Side-chain replacements in a minibinder against a cupin protein

The starting design is a 63-residue minibinder that rests two helices and their connecting loop against a cupin domain-containing protein from Actinomycetota.

Target sequence: MAGFDLVHLDDFERPFPKWALARKSLNLTSFGMNVVELPPGETIPEHDETERDQEEVFVTLSGSATIVIDGQDHPAPAGTFVRLDPEPKRTVRNDGDDVATVLIVSAPRSSGYEPMSWA

Starting design: GEEELRRAVLKEFRKFREDIPNTKEFQKFALREIVEALTAKFPKEKETLEKVLRELIAEVEAQ

Predicted structure:
């Protein structure tokens, strides 16, 4: 039975305030999704995605973030998208004055997704 | 008691681990954040929650 889930960001399940489990809250089965809300001066642990071989996109939804990739800072104000292969070490730091809200979307390279209409 | 608080921490921690890299640094980050949040809700339990955190961090480091 086809259906939908409509959930406001404030209603996502959060094991702690800074981290919203969007995949679980929306019952996604085809890709991963999380929202991180970072206070000024904070960062998440540096990591790569090789364990699950994930391609990722980070989107700064509000505030301003700095995306650190293999030790190099990349300014990411609201509206910035970054796509990451699994191998680069990545983290997000909030060098700004407001909470930075960052959407994280991910899927394994082996997910079976085939781009549509461009062949 | 302490065992109930430990179970509460682990319940939230397991939800986080399913979708997030399973590195020691991410595990420790999540445990600290979960305990901080529970301590804000139950400030009288601060010392017990700190003990639970130290024990769980030690388990992560021993992996």
């Amino acid at each position: 039975m086809a259906g939908f889930d409509l959930v406001h960001l404030d209603d996502f399940e959060r094991p702690f305030p800074k981290w919203a489990l969007a995949r679980k809250s929306l019952n996604l089965t085809s890709f991963g999704m999380n929202v991180v809300e970072l206070p000024p001066g904070e960062t998440i642990p540096e990591h790569d995605e090789t364990e699950r071989d994930q391609e990722e996109v980070f989107v700064t939804l509000s505030g301003s973030a700095t995306i650190v990739i293999d030790g190099q800072d990349h300014p990411a104000p609201a509206g910035t998208f970054v796509r990451l292969d699994p191998e680069p070490k990545r983290t997000v730091r909030n060098d700004g004055d407001d909470v930075a809200t960052v959407l994280i979307v991910s899927a394994p390279r082996s997910s079976g997704y085939e781009p549509m209409s461009w062949a | 008691g302490e065992e109930e608080l430990r179970r509460a921490v682990l319940k939230e921690f397991r939800k986080f681990r399913e979708d997030i890299p399973n590195t020691k640094e991410f595990q420790k980050f999540a445990l600290r954040e979960i305990v901080e949040a529970l301590t804000a809700k139950f400030p009288k339990e601060k010392e017990t929650l700190e003990k639970v955190l130290r024990e769980l961090i030690a388990e992560v480091e021993a992996q």

The binder's Phe16, Phe26 and Phe29 cover a patch formed by the target's Pro15, Phe16, Trp19, Pro45 and His47, with salt bridges nearby. All structures and outcomes here come from a structural model, so they are plausible predictions that no experiment has checked. Each mutant is compared with the parent sequence, the best design so far.

The first mutant, Asp19Glu, lengthens a first-helix residue that forms a salt bridge with target Arg23. It is predicted to boost binding and is carried forward. Glu19 keeps the bridge, touches target Leu21 and makes a backbone hydrogen bond with target Asn34. The extra reach probably outweighs the polar links lost elsewhere, to target Lys24, Glu51 and Arg52.

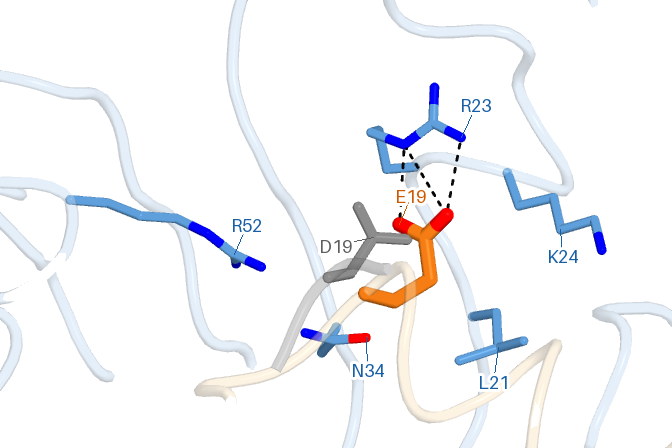
Asp19Glu, with the old side chain in gray, the new one in orange, and target residues including Leu21, Arg23 and Asn34 in blue. These views use one predicted model apiece and draw its polar contacts as dashes; the text goes by what most predictions agree on, which may be fewer bonds.

In the second helix, Phe26Asp replaces a ring lying against target Trp19, Pro45 and His47. This mutant is expected to be a far weaker binder. The model cannot place it reliably, perhaps because a short, charged side chain leaves those rings uncovered.

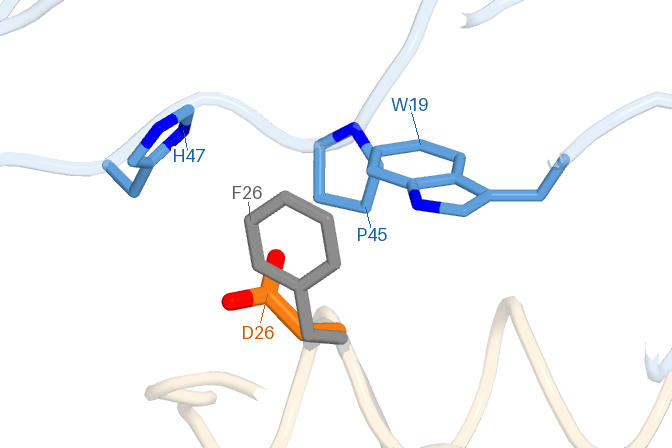
Phe26Asp overlaid on the parent's pose, with target Trp19, Pro45 and His47.

Asn22Lys alters a binder loop residue that only grazes target Glu51. The replacement is predicted to diminish binding. Lys22 sits near target Arg52, which loses its backbone hydrogen bond with binder Ile20, suggesting that the two positive charges repel.

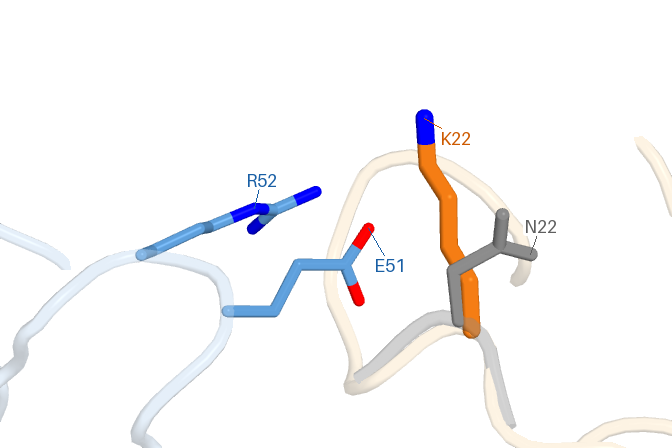
Asn22Lys beside target Glu51 and Arg52.

Phe26Tyr adds a hydroxyl to the ring on target Trp19, Pro45 and His47, while Glu33Leu replaces a residue that touches target Phe16 and forms a salt bridge with target Lys18. Together they are expected to hurt badly. No dependable pose emerges, and either burying the hydroxyl or losing the bridge could be responsible.

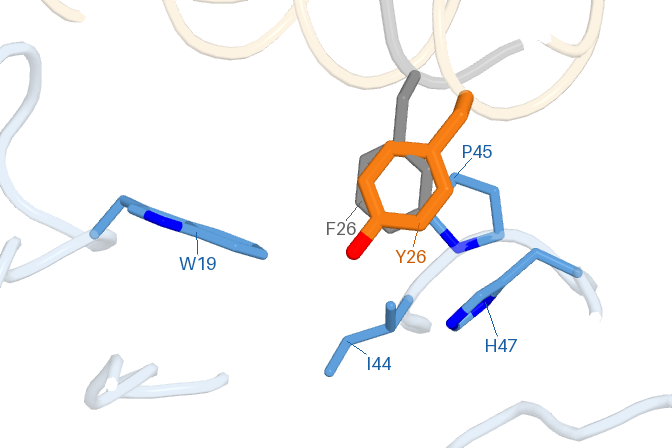
Phe26Tyr among target Trp19, Ile44, Pro45 and His47.

Glu25Leu removes a charge from the second helix, at a position that just brushes target Pro45. The mutant is predicted to bind much more weakly. Its placement is uncertain, and the glutamate's sparse contacts do not explain so large an effect.

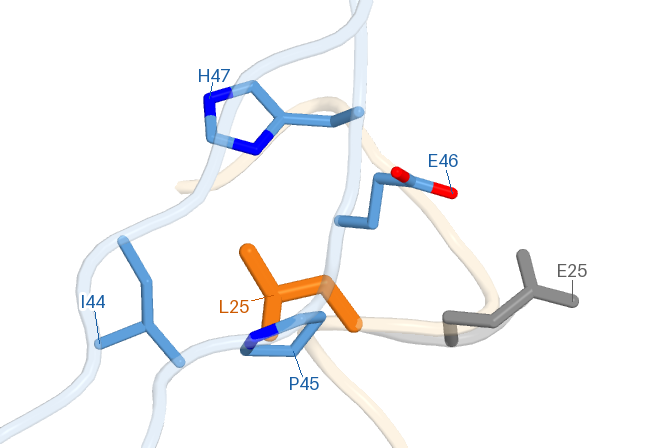
Glu25Leu overlaid on the parent's pose, near target Pro45 and Glu46.

Another mutant pairs Glu18Asp, shortening a side chain in marginal contact with target Lys24, with Glu33Leu, beside target Phe16 and Lys18. The pair is predicted to diminish binding sharply, and the model finds no convincing arrangement. Both mutants containing Leu33 give up the bridge to target Lys18, a plausible cause that neither isolates.

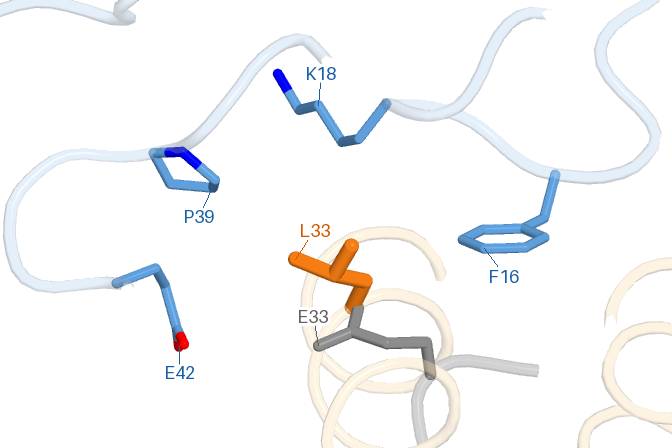
Glu33Leu with target Phe16, Lys18 and Glu42.

Glu12Asp, Glu25Gln and Glu33Thr together alter residues that respectively rest on target Pro15, graze target Pro45 and pair with target Lys18. A much weaker binder is expected, with no settled pose. The missing salt bridge may again matter, though either accompanying replacement could contribute.

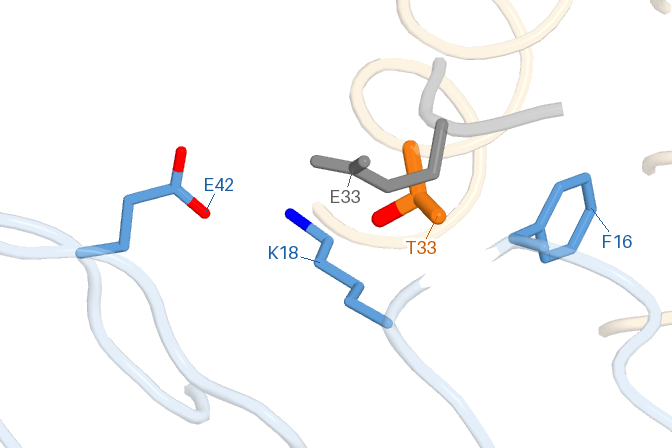
Glu33Thr with target Phe16, Lys18 and Glu42.

Asn22Glu and Glu25Ser change light contacts with target Glu51 and Pro45, while Phe29Leu removes a ring touching target Phe16, Trp19 and Pro45. The combination is expected to hurt greatly. It cannot be positioned with confidence; leucine may underfill the patch, or the new glutamate may repel target Glu51.

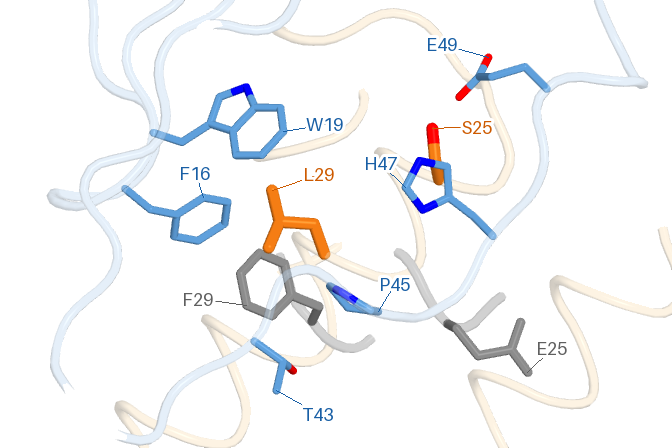
Phe29Leu and Glu25Ser near target Phe16, Trp19, Pro45 and His47.

Glu12Pro, Ile20Thr and Phe29Trp come as a set. On the target, the old glutamate touches Pro15, the isoleucine meets Trp19 and makes a backbone hydrogen bond with Arg52, and the phenylalanine covers Phe16, Trp19 and Pro45. This mutant is predicted to bind more tightly and becomes the parent sequence. Those contacts persist, Trp29 also reaches target Ile44, and binder Glu19 and Ala30 settle against target Arg23 and Phe16, respectively. The larger ring plausibly fills the patch better, but the three replacements share the credit.

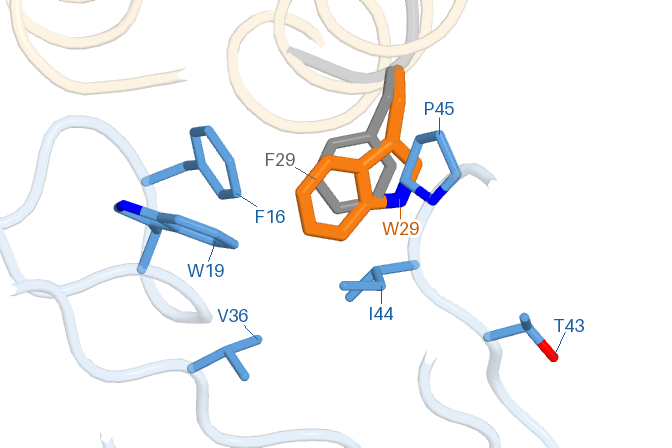
Phe29Trp among target Phe16, Trp19, Ile44 and Pro45.

Lys15Ala trims a residue that touches target Lys24 and forms a salt bridge with target Glu13, and Ala30Gly removes a methyl group from beside target Phe16. The pair is expected to help, and both are kept. The smaller residues make little contact, but binder Asn22 now lies against target Glu51 and hydrogen-bonds to it. Less bulk may let the binder seat itself better.

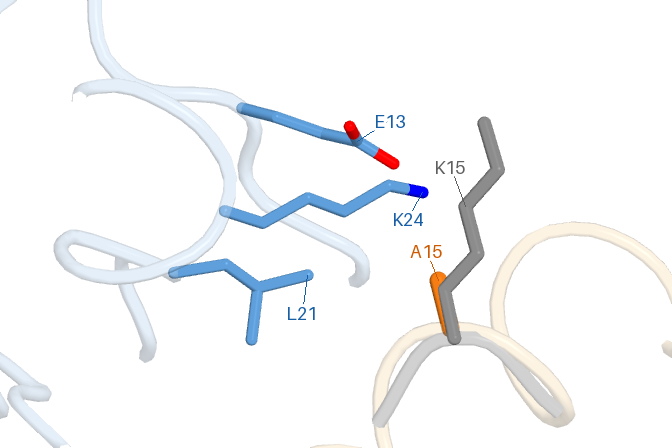
Lys15Ala near target Glu13, Leu21 and Lys24.

Phe16His changes the binder ring on target Pro15, Phe16 and Trp19, while Glu19Gln neutralizes the partner of target Arg23. Much weaker binding is predicted. His16 misses target Trp19, Gln19 trades the salt bridge for a hydrogen bond, and binder Asn22 lets go of target Glu51. Poorer nonpolar packing and lost charge pairing may both contribute.

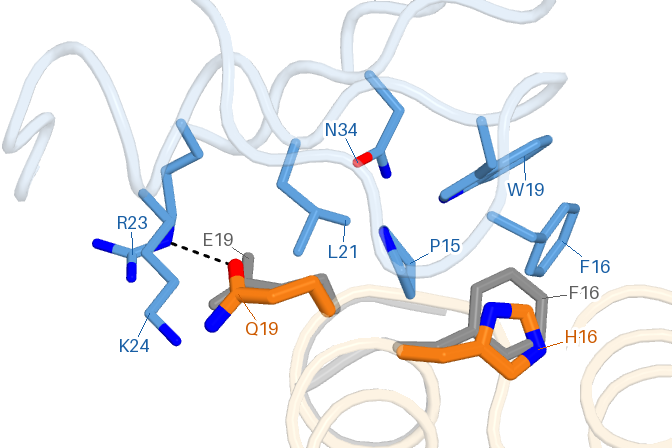
Phe16His and Glu19Gln with target Pro15, Phe16, Trp19 and Arg23.

Thr20Leu enlarges a loop residue resting on target Trp19. The mutant is expected to be a weaker binder. Leucine keeps that contact, but the hydrogen bonds from binder Glu19 and Asn22 to target Asn34 and Glu51 disappear. Threonine and isoleucine both branch closer to the backbone, which may suit this loop better.

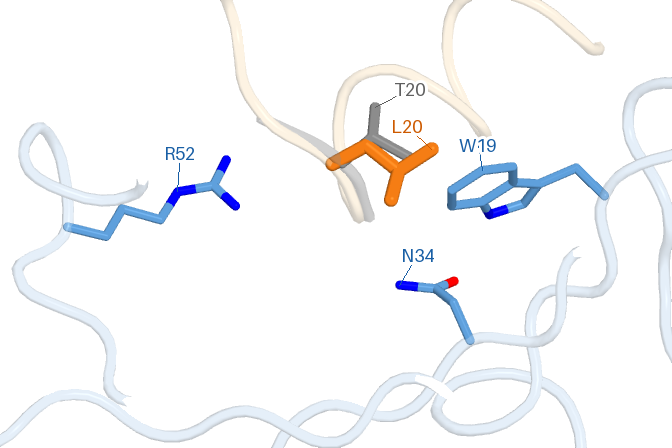
Thr20Leu beside target Trp19, Asn34 and Arg52.

Thr20Ser, Phe26Glu and Ala37Ser jointly replace the threonine on target Trp19, the ring on target Trp19, Pro45 and His47, and an alanine on target Pro17. They are predicted to diminish binding. Ser37 keeps its contact and Ser20 gains a backbone hydrogen bond with target Arg52, but neither Ser20 nor Glu26 packs against target Trp19. Binder Pro21 and Asn22 also lose their contacts. Uncovering the tryptophan and placing Glu26 near target Glu49 are both likely costs.

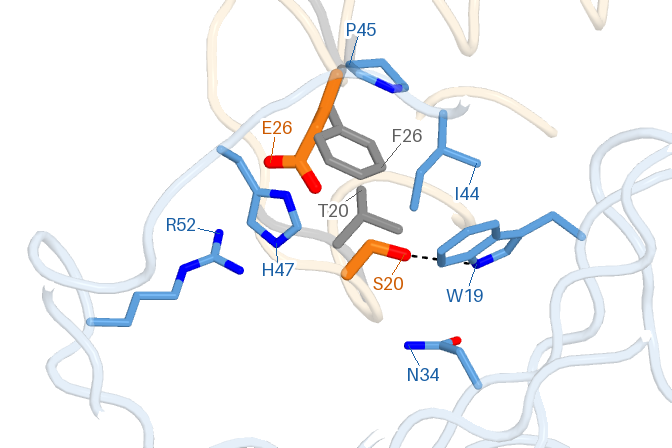
Phe26Glu and Thr20Ser with target Trp19, Pro45, His47 and Arg52.

Ile34Phe puts a ring where the second helix meets target Phe16. This is expected to hurt considerably. Phe34 keeps that contact and adds target Pro15, while binder Asn22 no longer packs against target Glu51. The contacts hardly account for the size of the effect, though extra bulk might shift the helix.

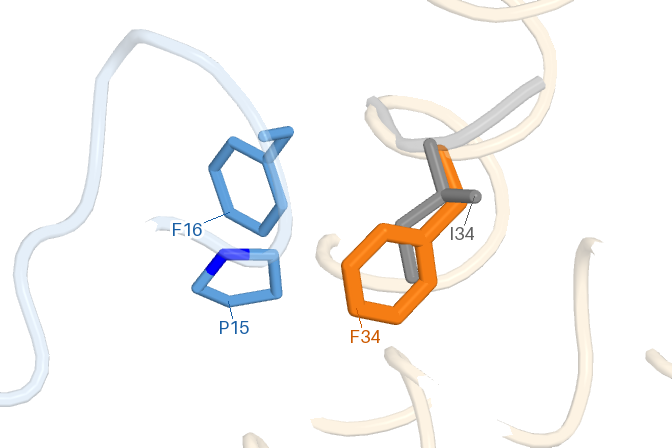
Ile34Phe beside target Pro15 and Phe16.

Phe16Ala strips away the binder ring covering target Pro15, Phe16 and Trp19. The mutant is predicted to bind far more weakly. Alanine reaches only the proline, and a new backbone hydrogen bond between binder Arg17 and target Arg52 apparently cannot make up for the lost aromatic packing.

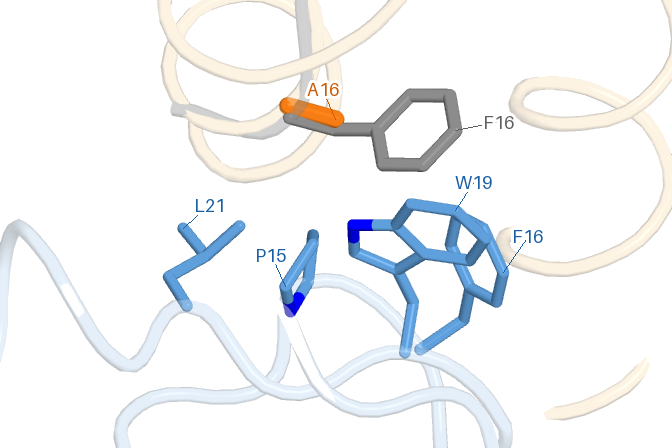
Phe16Ala with target Pro15, Phe16, Trp19 and Leu21.

Phe16Ile swaps that same ring for a branched side chain, and Pro21Asn changes the loop residue against target His47. Together they are predicted to diminish binding greatly. Asn21 keeps its contact and hydrogen-bonds to the backbone of target Asp48, but Ile16 misses target Trp19, and binder Asn22 parts from target Glu51. Histidine and alanine also miss that tryptophan, suggesting that position 16 needs phenylalanine's reach.

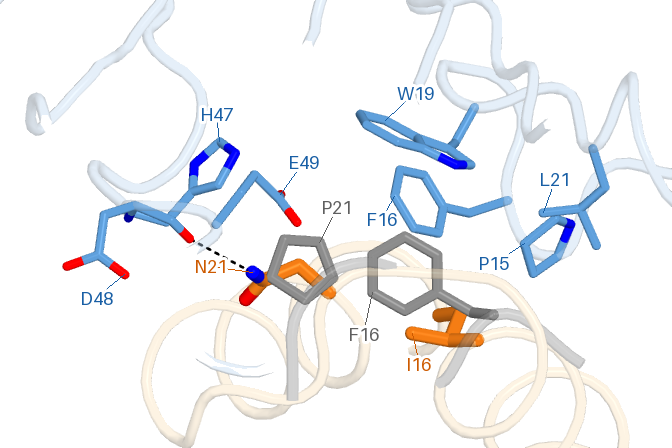
Phe16Ile and Pro21Asn near target Phe16, Trp19, His47 and Asp48.

The best design overall carries Glu12Pro, Lys15Ala, Asp19Glu, Ile20Thr, Phe29Trp and Ala30Gly. It is predicted to bind far more tightly than the starting design, through a confidently modelled interface.

Final design: GEEELRRAVLKPFRAFREETPNTKEFQKWGLREIVEALTAKFPKEKETLEKVLRELIAEVEAQ

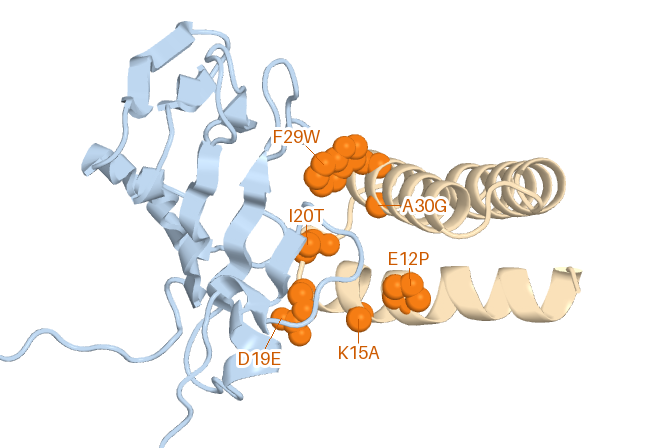
The final complex, with the target in pale blue, the binder in pale orange and side chains that differ from the start as orange spheres.

Against this target, the predictions favor an aromatic core of binder Phe16, Phe26 and Trp29, all meeting target Trp19, with isoleucine rather than phenylalanine at binder position 34. Around it, they favor binder Glu19 paired with target Arg23, probably Glu33 paired with target Lys18, and a binder loop with Thr20 on the tryptophan and Asn22 bonded to target Glu51. Small residues suit binder positions 15 and 30, at least together. The predictions argue against shrinking the core rings or replacing them with acids, putting leucine at binder position 20 or 25, and bringing a positive charge near target Arg52.